# Editing a nanobody against a YdhG-like domain-containing protein

Target, a YdhG-like domain-containing protein: MSNDWRATRVDEVRSLIVRAEPDITEEVKWRKPSNPDGVPTFSLDGLVLTLETYKDKIKVTFAKGASLPDPAKVFNASLDAGTRRAIDLKESDVLDPEAFVALVQAAVAVNRE

Starting nanobody, numbered sequentially: QVQLQESGGGLVQAGSSLRLACAATGSDSSLLLEGWYRQAPGKQRGMVAIILSSGTIFYADSVKGRFTISRDNAKNTVYLQMNSLKPEDTATYYCHAIQLRRFGTKITGAQYWGQGTQVTVSS

Predicted starting complex, target first:
């Protein structure tokens, strides 16, 4: 069994995504020998977000993050990007579950505009 | 189909304890997330506590230190121990579960709700 905090954090994020939008679809894309686990990609009426695992962090990237209200300032990466925004989660970072759920719901609402 | 059955609600005085139980039937052990939500009249349903298949637990701030979620895998049952109950804890408590479903290369979540159990805390 692995004590890899990144796998645990990905499961936490996955659970919150499904809690926010139960009809959302996860597909793991870009499997290759150098990354056999691929990249979880979440869609509902278009791309919503991706989960990427790095050596020292998990990166959650919202495809249309620049269009979302973020009053809790959950986004902390890609803040200068034209359309996307991201959340870098290091081992000690705490993700606010209700604020994150609200971001996912807002992202799906933007897809449906 | 997964079915969720809550039990353990009731009318109690402030400061009392209750233990809610949620038994899951109709599926094997592939549930990703299980938890408890509550809804008071005129309010939205809100998260109380959730437990992941990994054992990771989240609590709402309003219940931290008073409520404890746990799972008995042998009984396929999730519990909510509610101590030091307050009148503001009065609500219908719902059991919730998410199951992963695979369709080819795609994975989606199926979500299930119980019918609810009433908890009423009098002052």
């Amino acid at each position: 069994m692995s004590n890899d905090w990144r796998a645990t954090r990905v499961d936490e994020v996955r659970s919150l995504i499904v809690r926010a939008e139960p009809d959302i679809t996860e597909e793991v894309k870009w499997r290759k020998p150098s990354n056999p686990d691929g990249v979880p990609t979440f869609s509902l009426d278009g791309l919503v977000l991706t989960l990427e695992t790095y050596k020292d962090k998990i990166k959650v990237t919202f495809a249309k993050g620049a269009s979302l209200p973020d009053p809790a300032k959950v986004f902390n990466a890609s803040l200068d990007a034209g359309t996307r925004r991201a959340i870098d989660l290091k081992e000690s970072d705490v993700l606010d579950p209700e604020a994150f759920v609200a971001l996912v719901q807002a992202a799906v609402a933007v897809n449906r505009e | 189909q997964v079915q969720l059955q809550e039990s353990g609600g009731g009318l109690v005085q402030a400061g009392s304890s209750l233990r809610l139980a949620c038994a899951a039937t109709g599926s094997d052990s592939s549930l990703l997330l299980e938890g408890w939500y509550r809804q008071a009249p005129g309010k939205q349903r809100g998260m109380v506590a959730i437990i992941l298949s990994s054992g990771t637990i989240f609590y709402a701030d309003s219940v931290k230190g008073r409520f404890t979620i746990s799972r008995d895998n042998a009984k396929n049952t999730v519990y909510l121990q509610m101590n030091s109950l307050k009148p503001e804890d009065t609500a219908t408590y719902y059991c919730h579960a998410i199951q992963l479903r695979r369709f080819g290369t795609k994975i989606t979540g199926a979500q299930y709700w119980g019918q609810g159990t009433q908890v009423t805390v009098s002052s």

All structures and outcomes here were computed, and none was confirmed by experiment.

## The three CDR loops

Against the target, the Leu32Tyr and Ile107Thr variant was predicted to perform better than the starting design. In CDR1, position 32 gave up its contact with target Ser15. In CDR3, position 107 traded a backbone hydrogen bond to target Glu26 for packing against it. The gain may have come from an accompanying shift in pose, which let the binder's Glu34 form a salt bridge with target Arg19, Ile50 reach target Pro97, and Ser54 hydrogen-bond to target Glu12. This variant became the template, the design carried forward until another outperformed it.

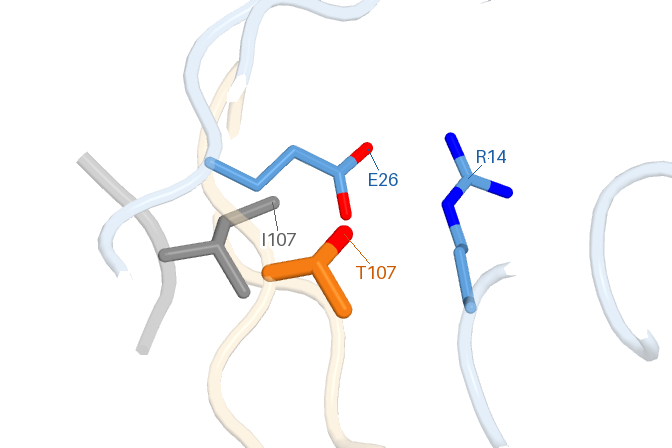
Ile107Thr near target Arg14 and Glu26, with the old side chain gray, the new one orange and target residues blue. Each close-up shows one of several predicted models, with close polar atoms joined by dashes; some don't hold up in repeat predictions, and the text doesn't count them.

The complex bearing Leu52Phe, Phe58His and Ile98Val was predicted to be tighter than the template's. In CDR2, Phe52 kept leucine's contact with target Glu12 and added Leu16, plausibly a useful hydrophobic pairing. His58 retained target Pro97 but released Val94 and Asp96. In CDR3, Val98 held target Ser15 and Val18 but not Arg19. The Glu34 salt bridge also disappeared. No edit could be credited alone, and all three entered the template.

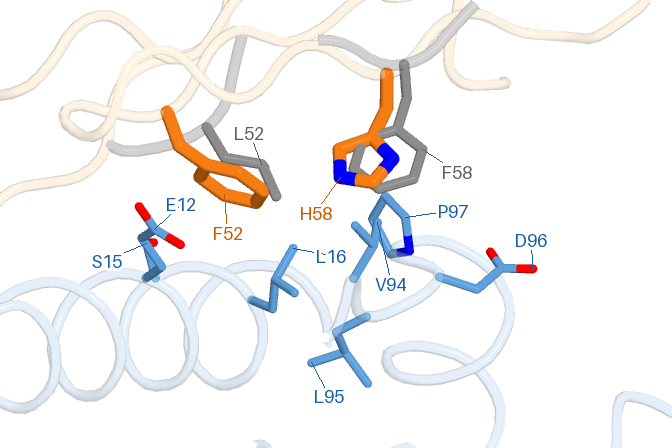
Phe58His and Leu52Phe with target Glu12, Leu16, Val94 and Pro97.

Ser54Thr, Arg102Tyr and Thr107Gly made for a much worse predicted binder. Thr54 preserved the hydrogen bond to target Glu12, and Tyr102 only grazed target Asp11, where arginine had made no lasting contact. Gly107 lost the packing and backbone hydrogen bond that threonine made with target Glu26 in this template. The pose shifted, breaking the bond between framework Tyr37 and target Arg19. Glycine's flexibility may have loosened CDR3.

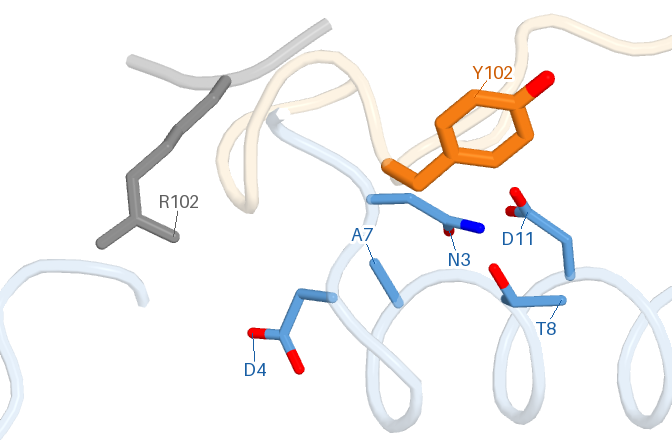
Arg102Tyr near target Thr8 and Asp11, with the old binder laid onto the new pose.

## CDR2 and the flank of CDR3

With the template as the baseline, Phe52Trp and Ala110Pro sharply lowered predicted affinity. Phe52 had rested on target Glu12 and Leu16, while Ala110 had just brushed Val18 in the same target helix. The variant could not be placed reliably, so its contacts were unknown. The larger ring may not have fitted, or proline may have distorted CDR3.

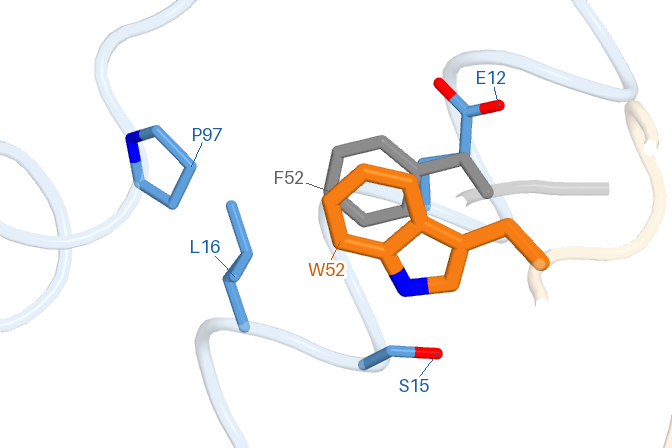
Phe52Trp with target Glu12, Ser15, Leu16 and Pro97.

The Ser53Phe and Gly109Phe variant was predicted to perform far worse than the template. Phe53 reached target Asp11 and Glu12, where serine had no steady partner. Phe109 covered target Asp11, Arg14, Ser15 and Val18, where glycine had hardly met the surface. But Val98 left target Val18, Leu100 left target Arg14, and Thr107 lost its backbone bond. The new rings seemed to displace better-fitting contacts.

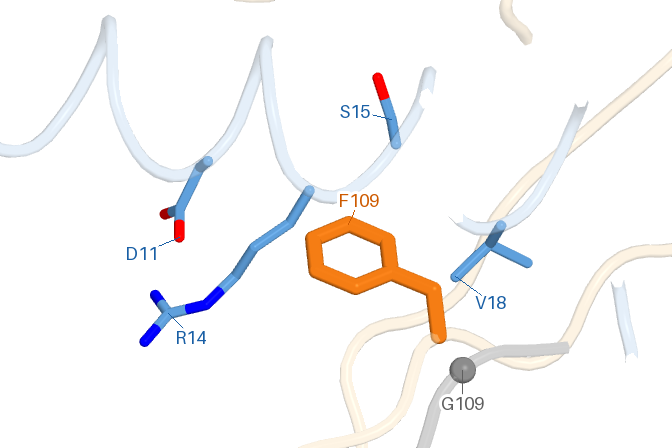
Gly109Phe with target Asp11, Arg14, Ser15 and Val18.

The complex bearing Phe52Asp was predicted to be far looser than the template's. No dependable pose emerged. This lone edit removed the ring lying on target Leu16 and Glu12, and presumably set one negative charge beside another, trading hydrophobic packing for repulsion.

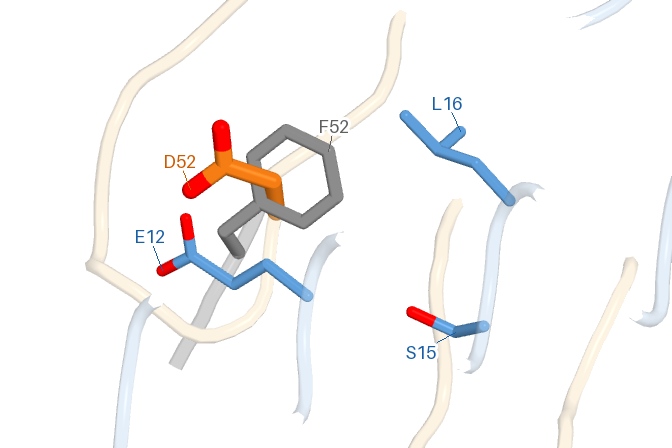
Phe52Asp laid onto the earlier design's pose, near target Glu12, Ser15 and Leu16.

Phe52Tyr and Lys106Tyr made for a much poorer predicted binder, again without a settled pose. Tyrosine added a hydroxyl to the ring that had met target Glu12 and Leu16, and at 106 it replaced a lysine lying against target Glu27. Burying that hydroxyl or losing the complementary charge could each have been costly.

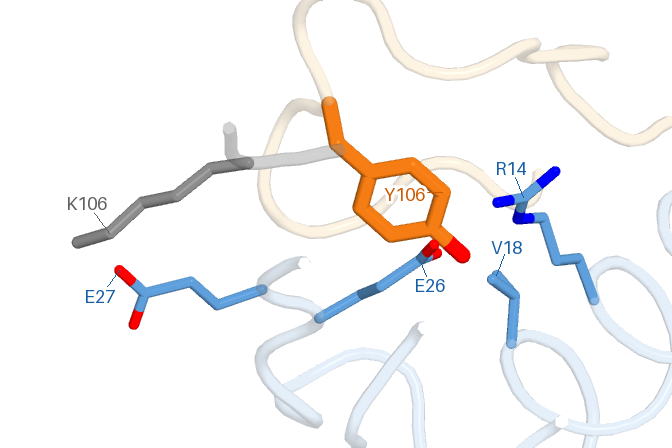
Lys106Tyr laid onto the earlier design's pose, near target Glu26 and Glu27.

## CDR1 and the length of CDR3

Relative to the template, Glu34Arg, Val98Trp and Ala110Ile greatly reduced predicted affinity. The binder's position became uncertain. Glu34 had lightly touched target Leu16, Val98 had sat on target Ser15 and Val18, and Ala110 had skimmed that same valine. Three larger side chains probably crowded the helix, and Arg34 may also have repelled target Arg19.

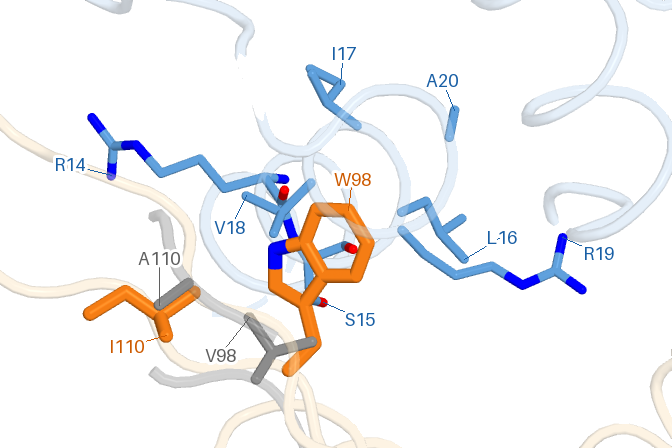
Val98Trp and Ala110Ile laid onto the earlier design's pose, near target Ser15, Val18 and Arg19.

Against the target, the Asp28Ile variant was predicted to perform far better than the template. Neither side chain at this CDR1 position made steady target contact, so the effect appeared indirect, perhaps through loop shape or the removal of a negative charge. Tyr32 now met target Asp11, Leu33 met target Ser15, and Thr56 hydrogen-bonded to target Glu12. Meanwhile the binder's residues 105 to 107 lost two backbone bonds and a packing contact along target Glu26 to Val28. Asp28Ile joined the template.

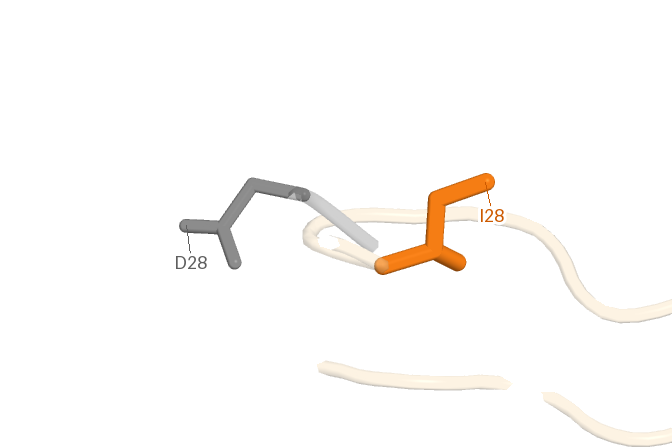
Asp28Ile, with the old binder laid onto the new pose and no target residue close enough to draw.

The complex bearing Val98Lys was expected to be much looser than the new template's. Valine had nestled against target Ser15, Val18 and Arg19, whereas the variant found no convincing placement. A long, positive side chain was probably ill suited to a partly hydrophobic spot beside an arginine.

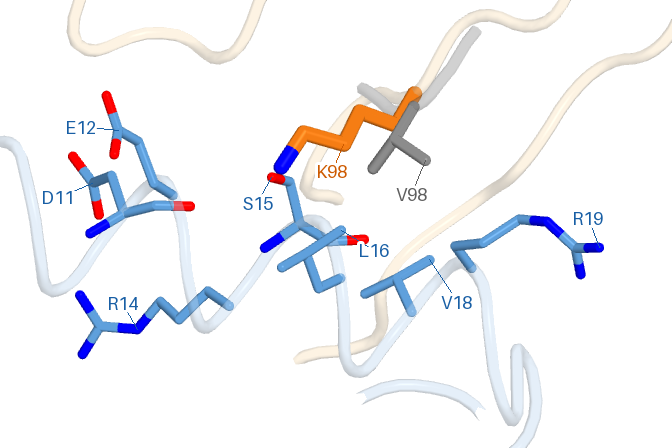
Val98Lys laid onto the earlier design's pose, near target Ser15, Val18 and Arg19.

His96Glu, Lys106Tyr and Thr107Asp made for a far weaker predicted binder. His96 had lain against target Arg19 and Thr107 against target Arg14, while Lys106 scarcely reached target Glu26. Acids opposite two arginines might have offered salt bridges, yet no reliable pose formed, leaving the cause unresolved.

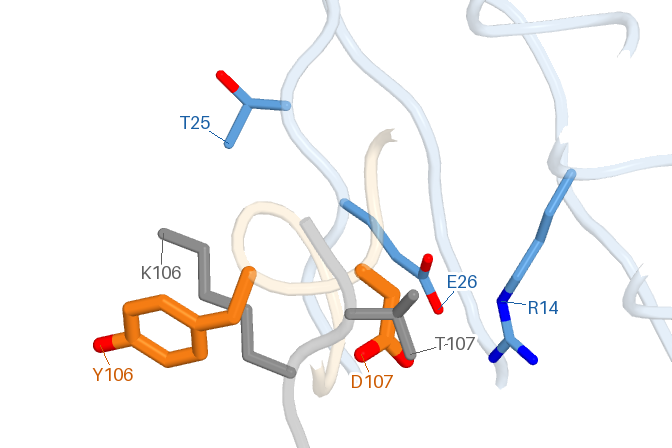
Thr107Asp and Lys106Tyr laid onto the earlier design's pose, near target Arg14, Thr25 and Glu26.

## Around target Ser15 and Val18

Compared with the template, Leu33Phe, Ile50Leu and Lys106Ala lowered predicted affinity steeply. The binder adopted a different pose. Position 33 moved from target Ser15 to target Gln105, Ala106 and Ala109, and position 50 from target Pro97 to target Ala109 and Val110. The binder's Ala106 lost lysine's faint contact. The altered hydrophobic shapes may have fitted the original site poorly.

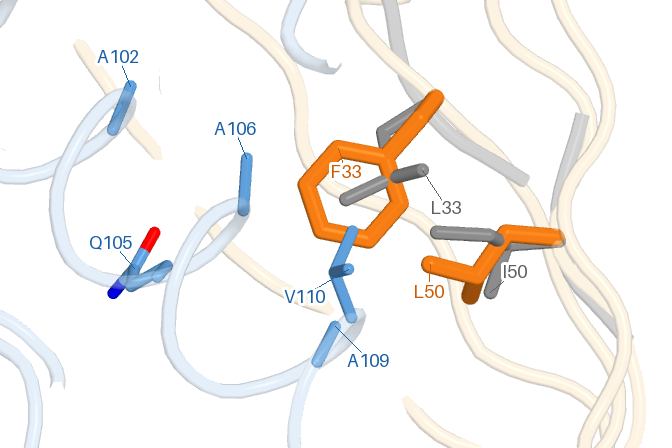
Leu33Phe and Ile50Leu near target Gln105, Ala106, Ala109 and Val110, with the old binder laid onto the new pose.

The Tyr32Asn and Val98Ile variant was predicted to fare much worse than the template. Asn32 lost tyrosine's contact with target Asp11, and Ile98 kept target Ser15 and Val18 but not Arg19. Leu33 and Leu100 both left target Ser15, although Thr105 regained a backbone bond to target Val28. A weaker hold on the helix was a plausible cause, though earlier designs had accommodated isoleucine at 98.

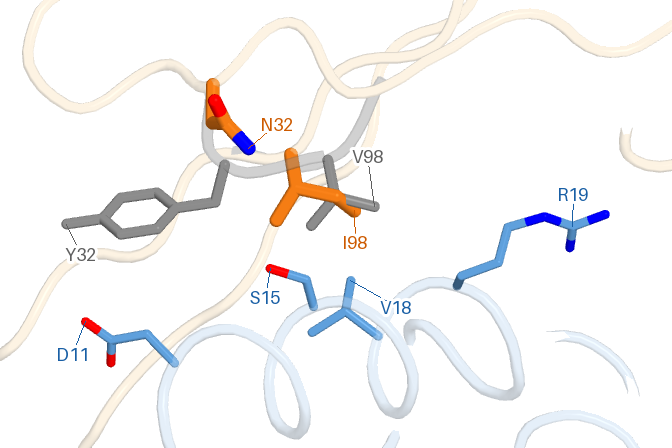
Val98Ile and Tyr32Asn with target Asp11, Ser15, Val18 and Arg19.

The complex bearing Leu33Tyr was predicted to be far looser than the template's. Leucine had touched only target Ser15, whereas tyrosine also reached Leu16 and Arg19, and further contacts appeared elsewhere. The contacts did not explain the decline, though together with the Phe33 variant it suggested that an aromatic ring sat poorly here.

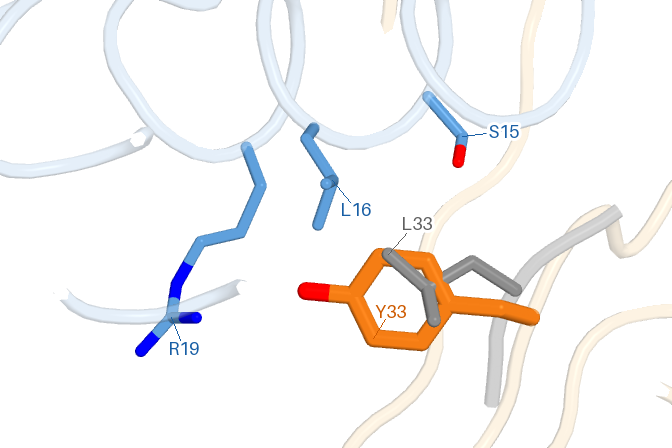
Leu33Tyr with target Ser15, Leu16 and Arg19.

Gly109Leu made for a much worse predicted binder, with no well-defined pose. Glycine had passed lightly over target Val18 and Pro22. As with phenylalanine earlier, there may have been too little room for a side chain, or CDR3 may have needed glycine's backbone freedom.

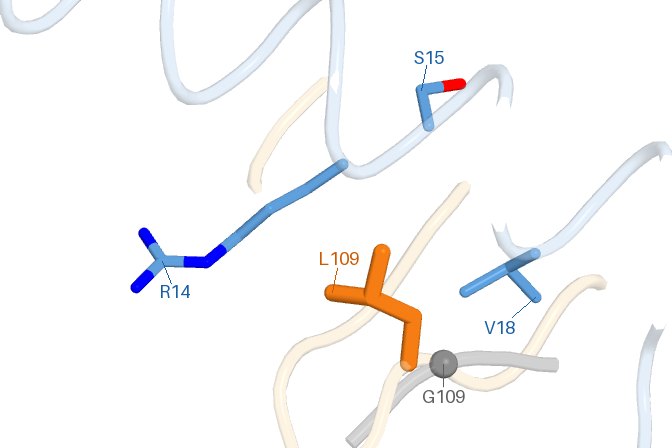
Gly109Leu laid onto the earlier design's pose, near target Arg14, Ser15 and Val18.

## The rim of the interface

From the template's baseline, His58Met, His96Tyr and Gly109Asp cut predicted affinity heavily. In a different pose, Met58 kept target Pro97 and added Val94, but Tyr96 lost histidine's contact with target Arg19. Asp109, replacing the glycine near target Val18, ended up beside target Asp93, where like charges probably repelled.

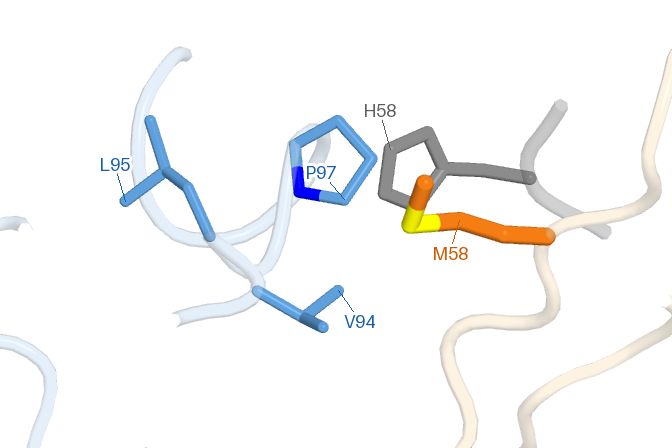
His58Met with target Val94, Leu95 and Pro97.

The Tyr32Gly and Lys106Arg variant was predicted to perform on par with the template, which stayed in place. Gly32 gave up target Asp11 and only skimmed target Ser15. Arg106 formed a salt bridge with target Glu27, where lysine had merely brushed Glu26, and Thr105 regained its backbone bond to target Val28. Gains and losses may have cancelled, or neither position mattered much.

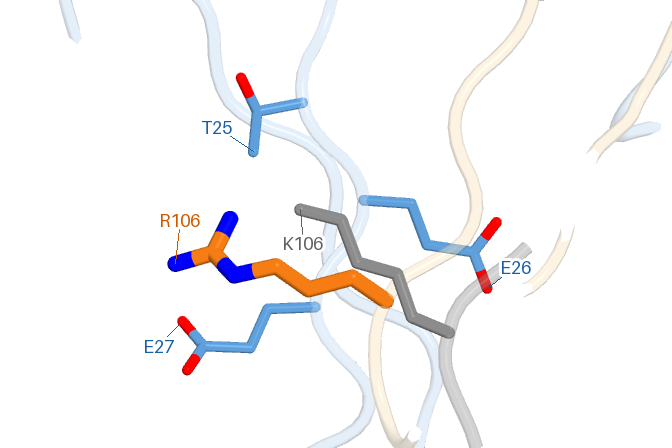
Lys106Arg with target Thr25, Glu26 and Glu27.

The complex bearing Ile50Val, Leu100Arg and Gln111Lys was predicted to be much looser than the template's. The pose shifted, and the shorter Val50 no longer reached target Pro97. Leu100 had packed against target Arg14 and Ser15; Arg100 gained a salt bridge to target Glu26 but brought its charge close to Arg14. Lys111 kept target Pro22 and added a hydrogen bond to the backbone of target Arg19. The new polar bonds apparently could not offset lost packing and repulsion.

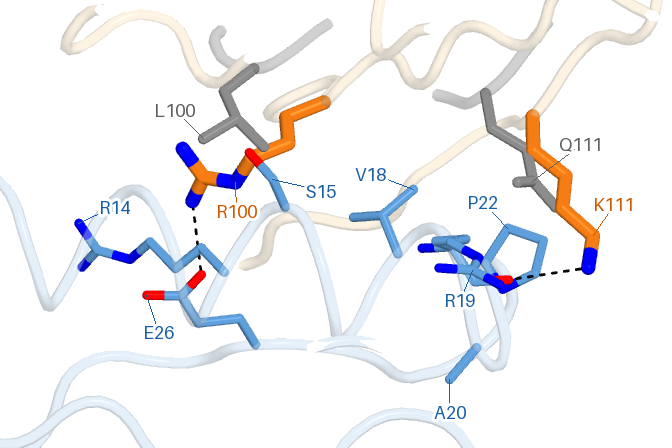
Leu100Arg and Gln111Lys with target Arg14, Arg19, Pro22 and Glu26.

## The interface as a whole

The best design overall carried Asp28Ile, Leu32Tyr, Leu52Phe, Phe58His, Ile98Val and Ile107Thr. It had a confidently modelled interface and was predicted to bind far better than the starting nanobody.

Final sequence: QVQLQESGGGLVQAGSSLRLACAATGSISSLYLEGWYRQAPGKQRGMVAIIFSSGTIHYADSVKGRFTISRDNAKNTVYLQMNSLKPEDTATYYCHAVQLRRFGTKTTGAQYWGQGTQVTVSS

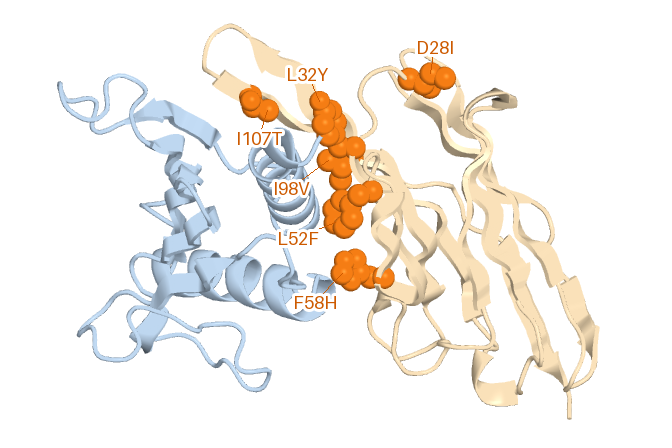
The final complex, with the target pale blue, the binder pale orange and side chains that differ from the start as orange spheres.

The predictions favored a close fit along the target helix from Asp11 to Arg19. Compact hydrophobic side chains at binder positions 33, 98 and 100 covered target Ser15, Val18 and Arg14, and phenylalanine at 52 lay over target Glu12 and Leu16. The hydroxyls of Ser54 and Thr56 bonded to target Glu12, while Tyr37, His96 and Trp113 gathered around target Arg19. Ile50 and His58 held target Pro97. Away from the contacts, isoleucine was strongly preferred to aspartate at 28, whereas backbone pairing with the target's strand proved dispensable.

Single edits argued against aspartate at 52, lysine at 98, tyrosine at 33 and leucine at 109. Combined edits suggested, less directly, avoiding larger rings at 52, other replacements for Gly109 and a positive charge at 100. Overall, the predictions favored preserving the fit against the helix over adding contacts with bulkier or charged side chains.